A binder at this site on a bacterial DUF559 domain-containing protein had to reconcile two kinds of chemistry. Phenylalanine, isoleucine and leucine side chains from the target's strands and helices formed a nonpolar surface, bordered by asparagines and charged residues. Covering such a surface releases water favorably, but burying its polar border without hydrogen-bond partners is costly.

Target sequence: MKFRRQYPLGKYVIDFICLEKKLIIEIDGSQHKEANRESYDLERSRFLENLGFKVLRFWNDEINNNLDGVFLKIDEVVESI

Starting minibinder, 67 residues: QPSLLETARRYKRKQRRKRRRIKRQARSPAARARVRAKINRLNTNIIRKALAARGLIDDDEDEDDDQ

All structures and binding changes were computed predictions, not measurements. Initially, the binder's second helix lay against target Phe16, Leu67 and Phe71, and the following loop ran alongside target Phe3. Each mutant was made from and compared with the template, the best design up to that point. Residues below belong to the binder unless assigned to the target.

## Mutant 1

The variant with arginine 19 to leucine and alanine 50 to valine probably bound better, according to the prediction. Val50 kept alanine's contact with target Phe71 while offering more nonpolar surface, and position 19 had no steady partner in either form. The first helix gained contacts, including Leu5 with target Phe71 and an Arg9 salt bridge to target Asp68. Neither substitution could be credited alone, and both entered the template.

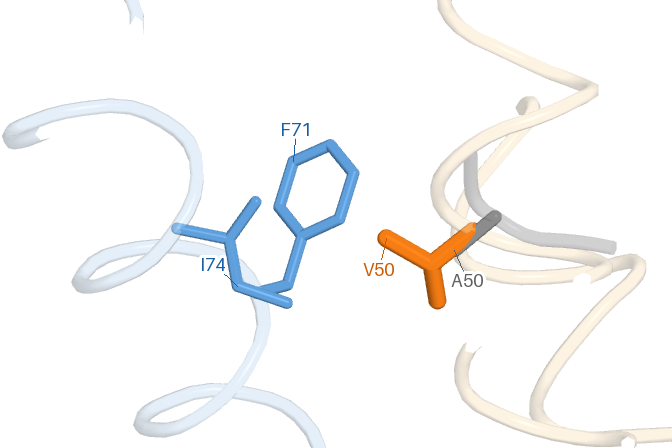
Alanine 50 (gray) to valine (orange), with target Phe71 and Ile74 in blue. Here and below, any dashes link polar atoms that lie close in one sampled model; the text follows the consensus of the predictions, so the two can differ.

## Mutant 2

With glutamine 15 to tyrosine, isoleucine 46 to phenylalanine and leucine 51 to tyrosine, predicted binding seemed far stronger than the template's. Unlike the unengaged glutamine, Tyr15 hydrogen-bonded to target Asn64 and rested on target Leu67. Phe46 kept target Leu67 and exchanged target Ile63 for Phe71, while Tyr51 added target Ile25. Leu4 also settled against target Ile74 and Asp75. Fuller coverage of the nonpolar surface plausibly explained the gain, and all three substitutions were carried forward.

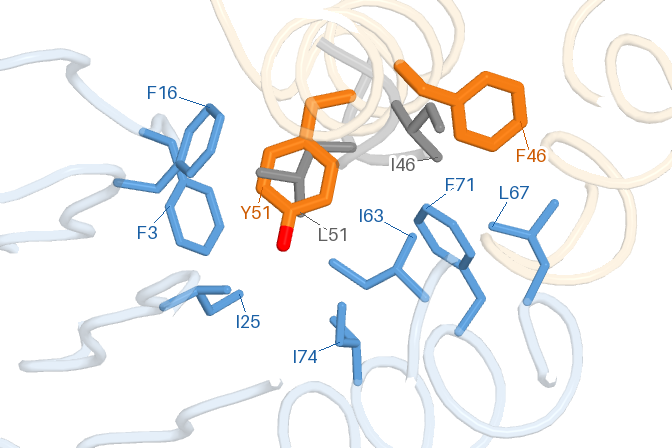
Leucine 51 to tyrosine and isoleucine 46 to phenylalanine, with target residues including Phe3, Phe16, Ile25, Leu67 and Phe71.

## Mutant 3

Changing isoleucine 47 to valine and isoleucine 57 to methionine made essentially no difference to modelled binding. The shorter Val47 held target Phe16 and Ile27 but lost target Phe71. Met57 added target Arg4 to its neighbors, and Glu61 lost its salt bridge to target Arg5. These shifts may have been minor or offsetting, and the template was unchanged.

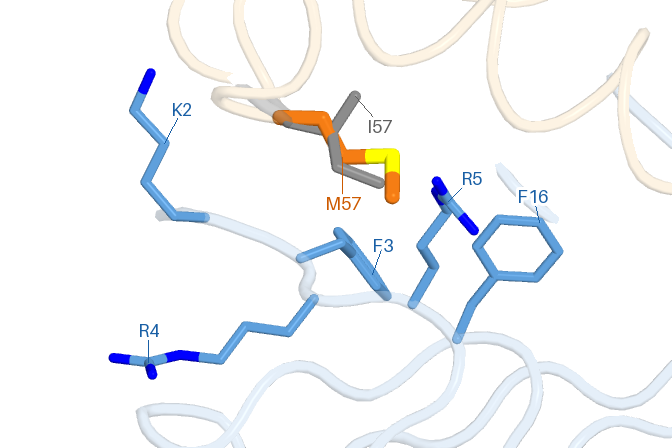
Isoleucine 57 to methionine, with target Lys2, Phe3, Arg4, Arg5 and Phe16.

## Mutant 4

The variant combining asparagine 40 to leucine, tyrosine 51 to leucine and isoleucine 57 to methionine was predicted to bind worse. Leu40 traded a hydrogen bond to target Asn60 for contact with target Ile27. Met57 lost target Phe3, and Leu4 left target Ile74 and Asp75. Since Leu51 retained the tyrosine's partners, those other losses seemed the likelier cause. The mutant was discarded.

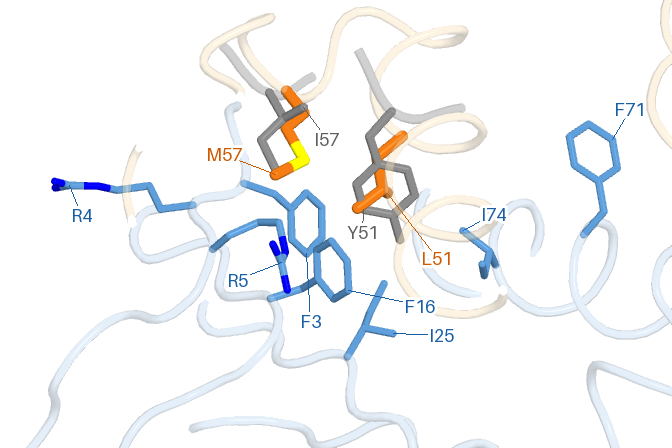
Tyrosine 51 to leucine and isoleucine 57 to methionine, with target residues including Phe3, Arg5, Phe16 and Ile25.

## Mutant 5

With tyrosine 15 to glutamate and aspartate 62 to serine, computed binding appeared far weaker. Glu15 kept neither the hydrogen bond to target Asn64 nor the contact with target Leu67, and Ile47 lost target Phe71. Position 62 had no steady partner before or after, so replacing the ring with a charge beside a nonpolar patch was probably the main cost. Neither substitution was kept.

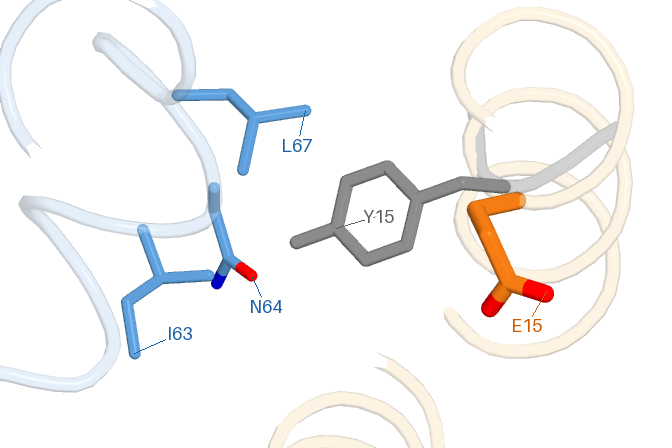
Tyrosine 15 to glutamate, with target Ile63, Asn64 and Leu67.

## Mutant 6

Changing leucine 4 to asparagine, lysine 12 to threonine and valine 50 to tryptophan weakened predicted binding. The polar Asn4 disengaged from target Ile74 and Asp75, Thr12 lost the salt bridge to target Asp68, and Leu5 shed contacts too. Trp50, like valine, met target Phe71. The first helix apparently loosened, whether through its own substitutions or the bulk of tryptophan. The template was retained.

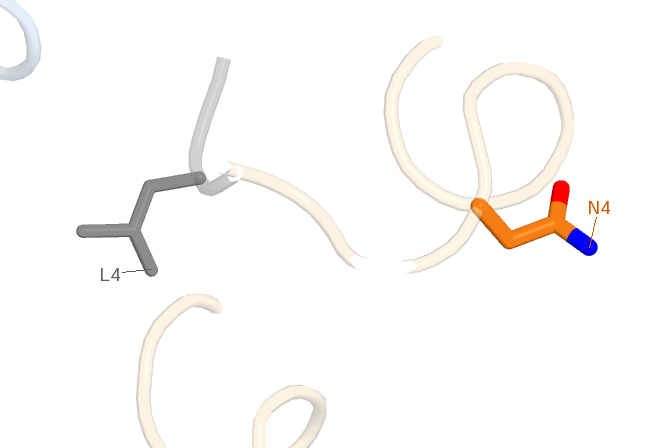
Leucine 4 to asparagine, with the old binder laid onto the new pose and no target residue near enough to draw.

## Mutant 7

The variant with arginine 13 to lysine, tyrosine 51 to leucine and glutamate 61 to arginine was predicted to bind far better. Position 13 remained unengaged, Leu51 kept target Phe3 and Phe16 but lost target Ile25, and Arg61 gave up the salt bridge to target Arg5. Asp58 gained contact with target Lys2. These changes did not explain so large an improvement. The mutant became the template.

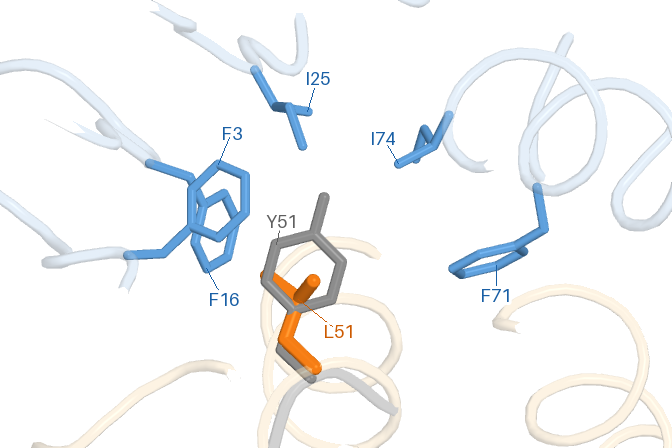
Tyrosine 51 to leucine, with target Phe3, Phe16, Ile25, Phe71 and Ile74.

## Mutant 8

With asparagine 45 to glutamine, arginine 48 to glutamate and aspartate 62 to lysine, modelled binding seemed level with the template's. Glu48 turned a like-charge encounter with target Arg5 into a salt bridge and still touched target Phe16, while Gln45 and Lys62 had no steady partners. Asp58 lost its salt bridge to target Lys2, possibly cancelling any benefit. Nothing was carried forward.

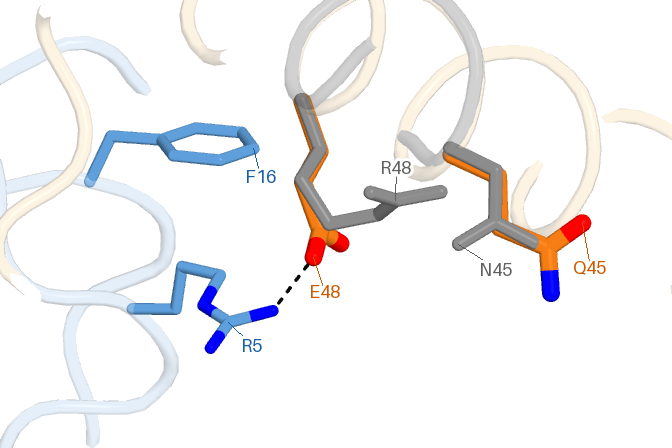
Arginine 48 to glutamate and asparagine 45 to glutamine, with target Arg5 and Phe16.

## Mutant 9

Changing tyrosine 15 to methionine, lysine 23 to leucine and threonine 44 to leucine made predicted binding much weaker. Met15 lost the hydrogen bond to target Asn64 and only grazed target Leu67, and Leu23 lost a marginal contact with target Asn64. Leu44 extended from target Phe16 to Asp15 and Ile27, but Leu4 disengaged. The added second-helix contacts apparently could not offset the first helix's losses, and the mutant was dropped.

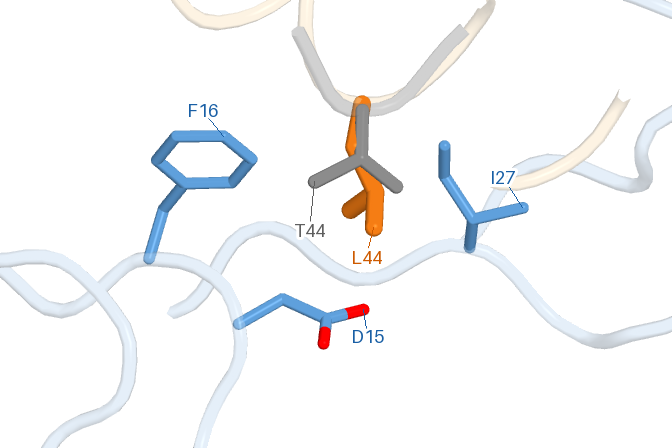
Threonine 44 to leucine, with target Asp15, Phe16 and Ile27.

## Mutant 10

The variant with lysine 12 to threonine, lysine 23 to alanine and leucine 51 to phenylalanine was predicted to bind about equally well. Thr12 again lacked the salt bridge to target Asp68, and Ala23 no longer brushed target Asn64. Phe51 kept leucine's partners and added target Ile25 and Ile74. Either the bridge mattered little or the larger ring compensated. The template stood.

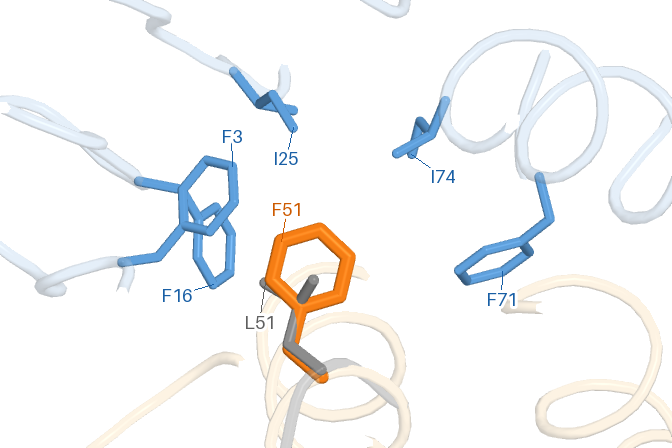
Leucine 51 to phenylalanine, with target Phe3, Phe16, Ile25, Phe71 and Ile74.

## Mutant 11

With leucine 4 to glutamate, arginine 48 to lysine and leucine 51 to histidine, computed binding seemed far weaker. The binder could not be placed reliably, so its new contacts were unknown. Lys48 conserved the charge near target Arg5, but Glu4 might have been repelled by target Asp75, and His51 may have been too polar for target Phe3 and Phe16. None was kept.

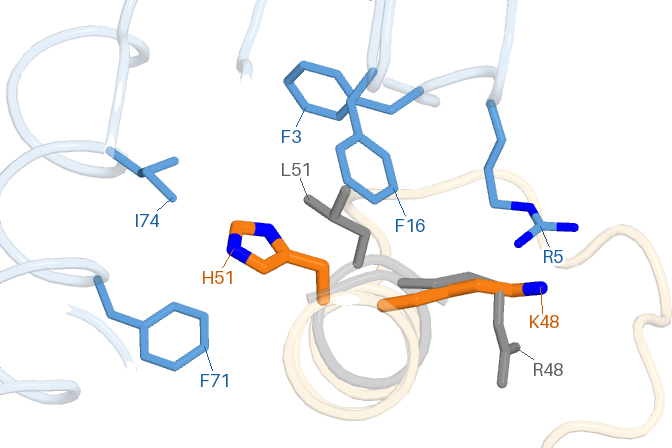
Arginine 48 to lysine and leucine 51 to histidine, with target Phe3, Arg5, Phe16, Phe71 and Ile74.

## Mutant 12

Changing arginine 9 to tyrosine and phenylalanine 46 to leucine left predicted binding about the same. Tyr9 made only a glancing contact with target Asp68 in place of a salt bridge, while Leu46 preserved the packing against target Leu67 and Phe71. Neither that bridge nor a ring at position 46 appeared essential. The template was unchanged.

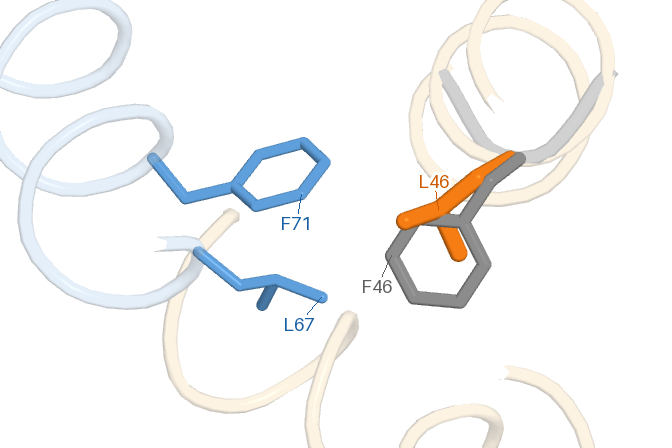
Phenylalanine 46 to leucine, with target Leu67 and Phe71.

## Mutant 13

The variant with leucine 4 to isoleucine, lysine 12 to histidine and asparagine 43 to valine was predicted to bind far worse. Ile4 added target Phe71 and Val78, but His12 lost the bridge to target Asp68, and Tyr15 left target Leu67. Val43 lost asparagine's hydrogen bonds to target Asn60 and Asn64. Because mutant 10 had tolerated losing the bridge, those hydrogen bonds were a likelier cause. The mutant was discarded.

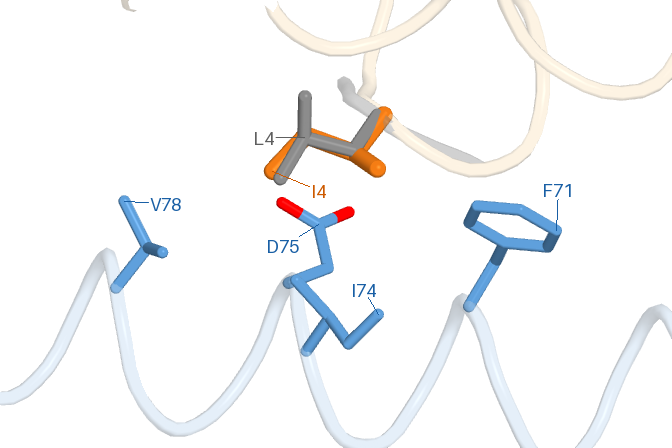
Leucine 4 to isoleucine, with target Phe71, Ile74, Asp75 and Val78.

## Mutant 14

With asparagine 40 to threonine and glycine 55 to aspartate, modelled binding appeared level with the template's. Thr40 hydrogen-bonded to target Asn60, which Asn40 only skimmed in this template. Asp55 kept the backbone hydrogen bond to target Lys2 and added a salt bridge, but Asp58 lost its own bridge to that lysine, suggesting a simple exchange of partners. Neither substitution was adopted.

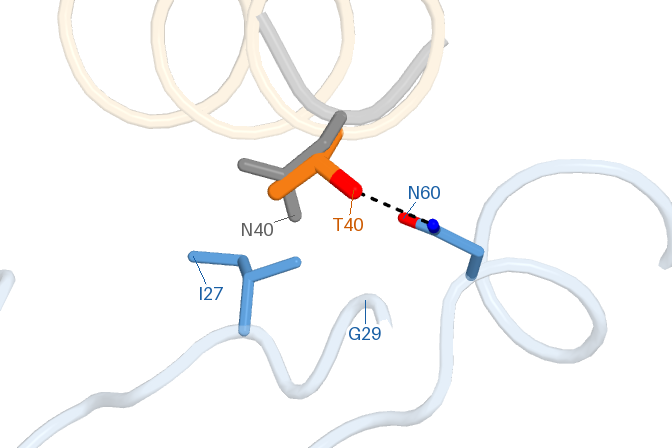
Asparagine 40 to threonine, with target Ile27, Gly29 and Asn60.

## Mutant 15

Changing leucine 4 to proline and phenylalanine 46 to proline made predicted binding much weaker. The original residues had covered target Ile74 and Asp75, and target Leu67 and Phe71, respectively, but the mutant gave no dependable arrangement for comparison. Proline lacks the backbone amide hydrogen and may have disrupted the helices, particularly at position 46. The template was retained.

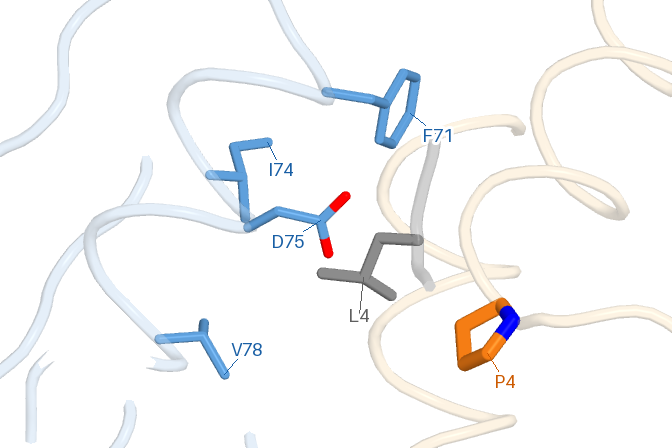
Leucine 4 to proline, with the mutant laid onto the template's pose beside target Phe71, Ile74, Asp75 and Val78.

## Mutant 16

The variant with arginine 9 to glutamine and aspartate 59 to glutamate probably bound about equally in the prediction. Gln9 lost the salt bridge to target Asp68, again suggesting that it was dispensable. Glu59 lost a faint contact with target Arg5, and Asp58 switched its bridge from target Lys2 to Arg4. Neither substitution was carried forward.

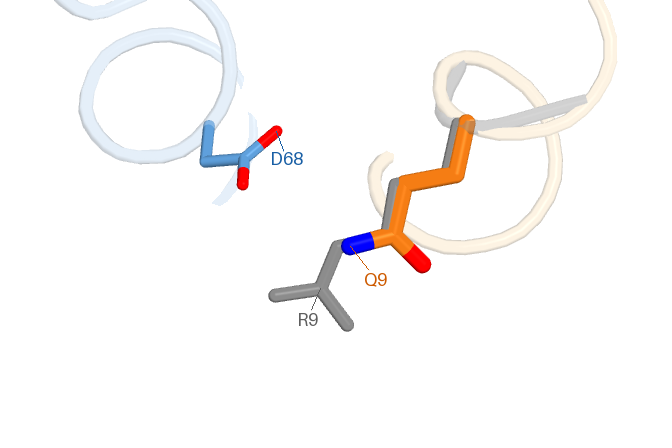
Arginine 9 to glutamine, with target Asp68.

## Mutant 17

With asparagine 43 to glutamate, leucine 56 to alanine and isoleucine 57 to valine, computed binding seemed far weaker. Glu43 stayed at the interface but lost the hydrogen bonds to target Asn60 and Asn64. Ala56 preserved the backbone pairing with target Phe3, while Val57 no longer reached target Phe16. As in mutant 13, the missing amide was a plausible but unisolated cause. The mutant was dropped.

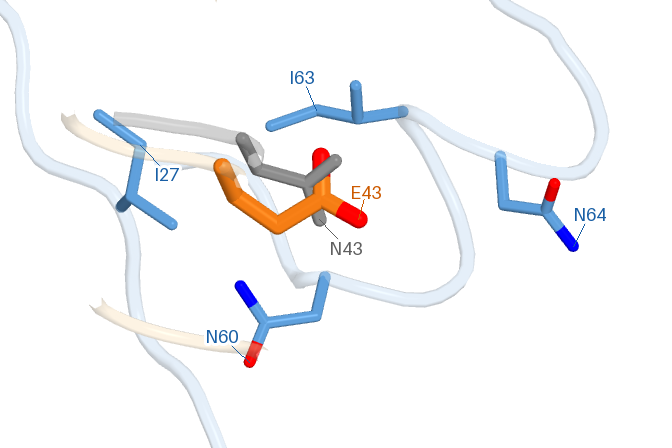
Asparagine 43 to glutamate, with target Ile27, Asn60, Ile63 and Asn64.

## The resulting interface

Mutant 7 was the best design overall, with predicted binding far stronger than at the start. It differed from the starting binder by Lys13, Tyr15, Leu19, Phe46, Val50 and Arg61.

Final sequence: QPSLLETARRYKKKYRRKLRRIKRQARSPAARARVRAKINRLNTNFIRKVLAARGLIDDDRDEDDDQ

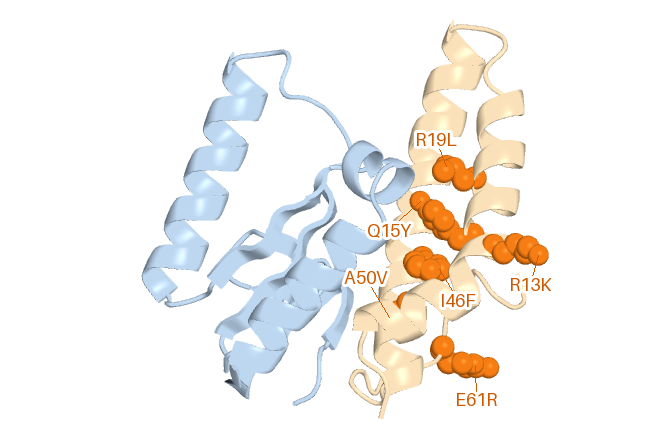
The final complex, with the target pale blue, the binder pale orange and side chains that differ from the start as orange spheres.

The predictions favored a binder that engaged the target with both helices, although every preference was inferred from combined substitutions. Nonpolar residues at positions 46, 47, 50 and 51 covered target Phe3, Phe16, Ile27, Leu67 and Phe71, with leucine or phenylalanine tolerated at 46 and 51. Leu4 and Leu5 extended that cover along the target helix, while the loop supplied Ile57 and backbone pairing with target Phe3.

At the polar border, the favored residues were Tyr15, combining a ring against target Leu67 with a hydrogen bond to target Asn64, and Asn43, whose neutral amide suited target Asn60 and Asn64. Individual salt bridges appeared largely expendable. The predictions argued against replacing Tyr15 or Asn43, placing polar side chains at position 4, and introducing proline into the helices, and more tentatively against histidine at position 51.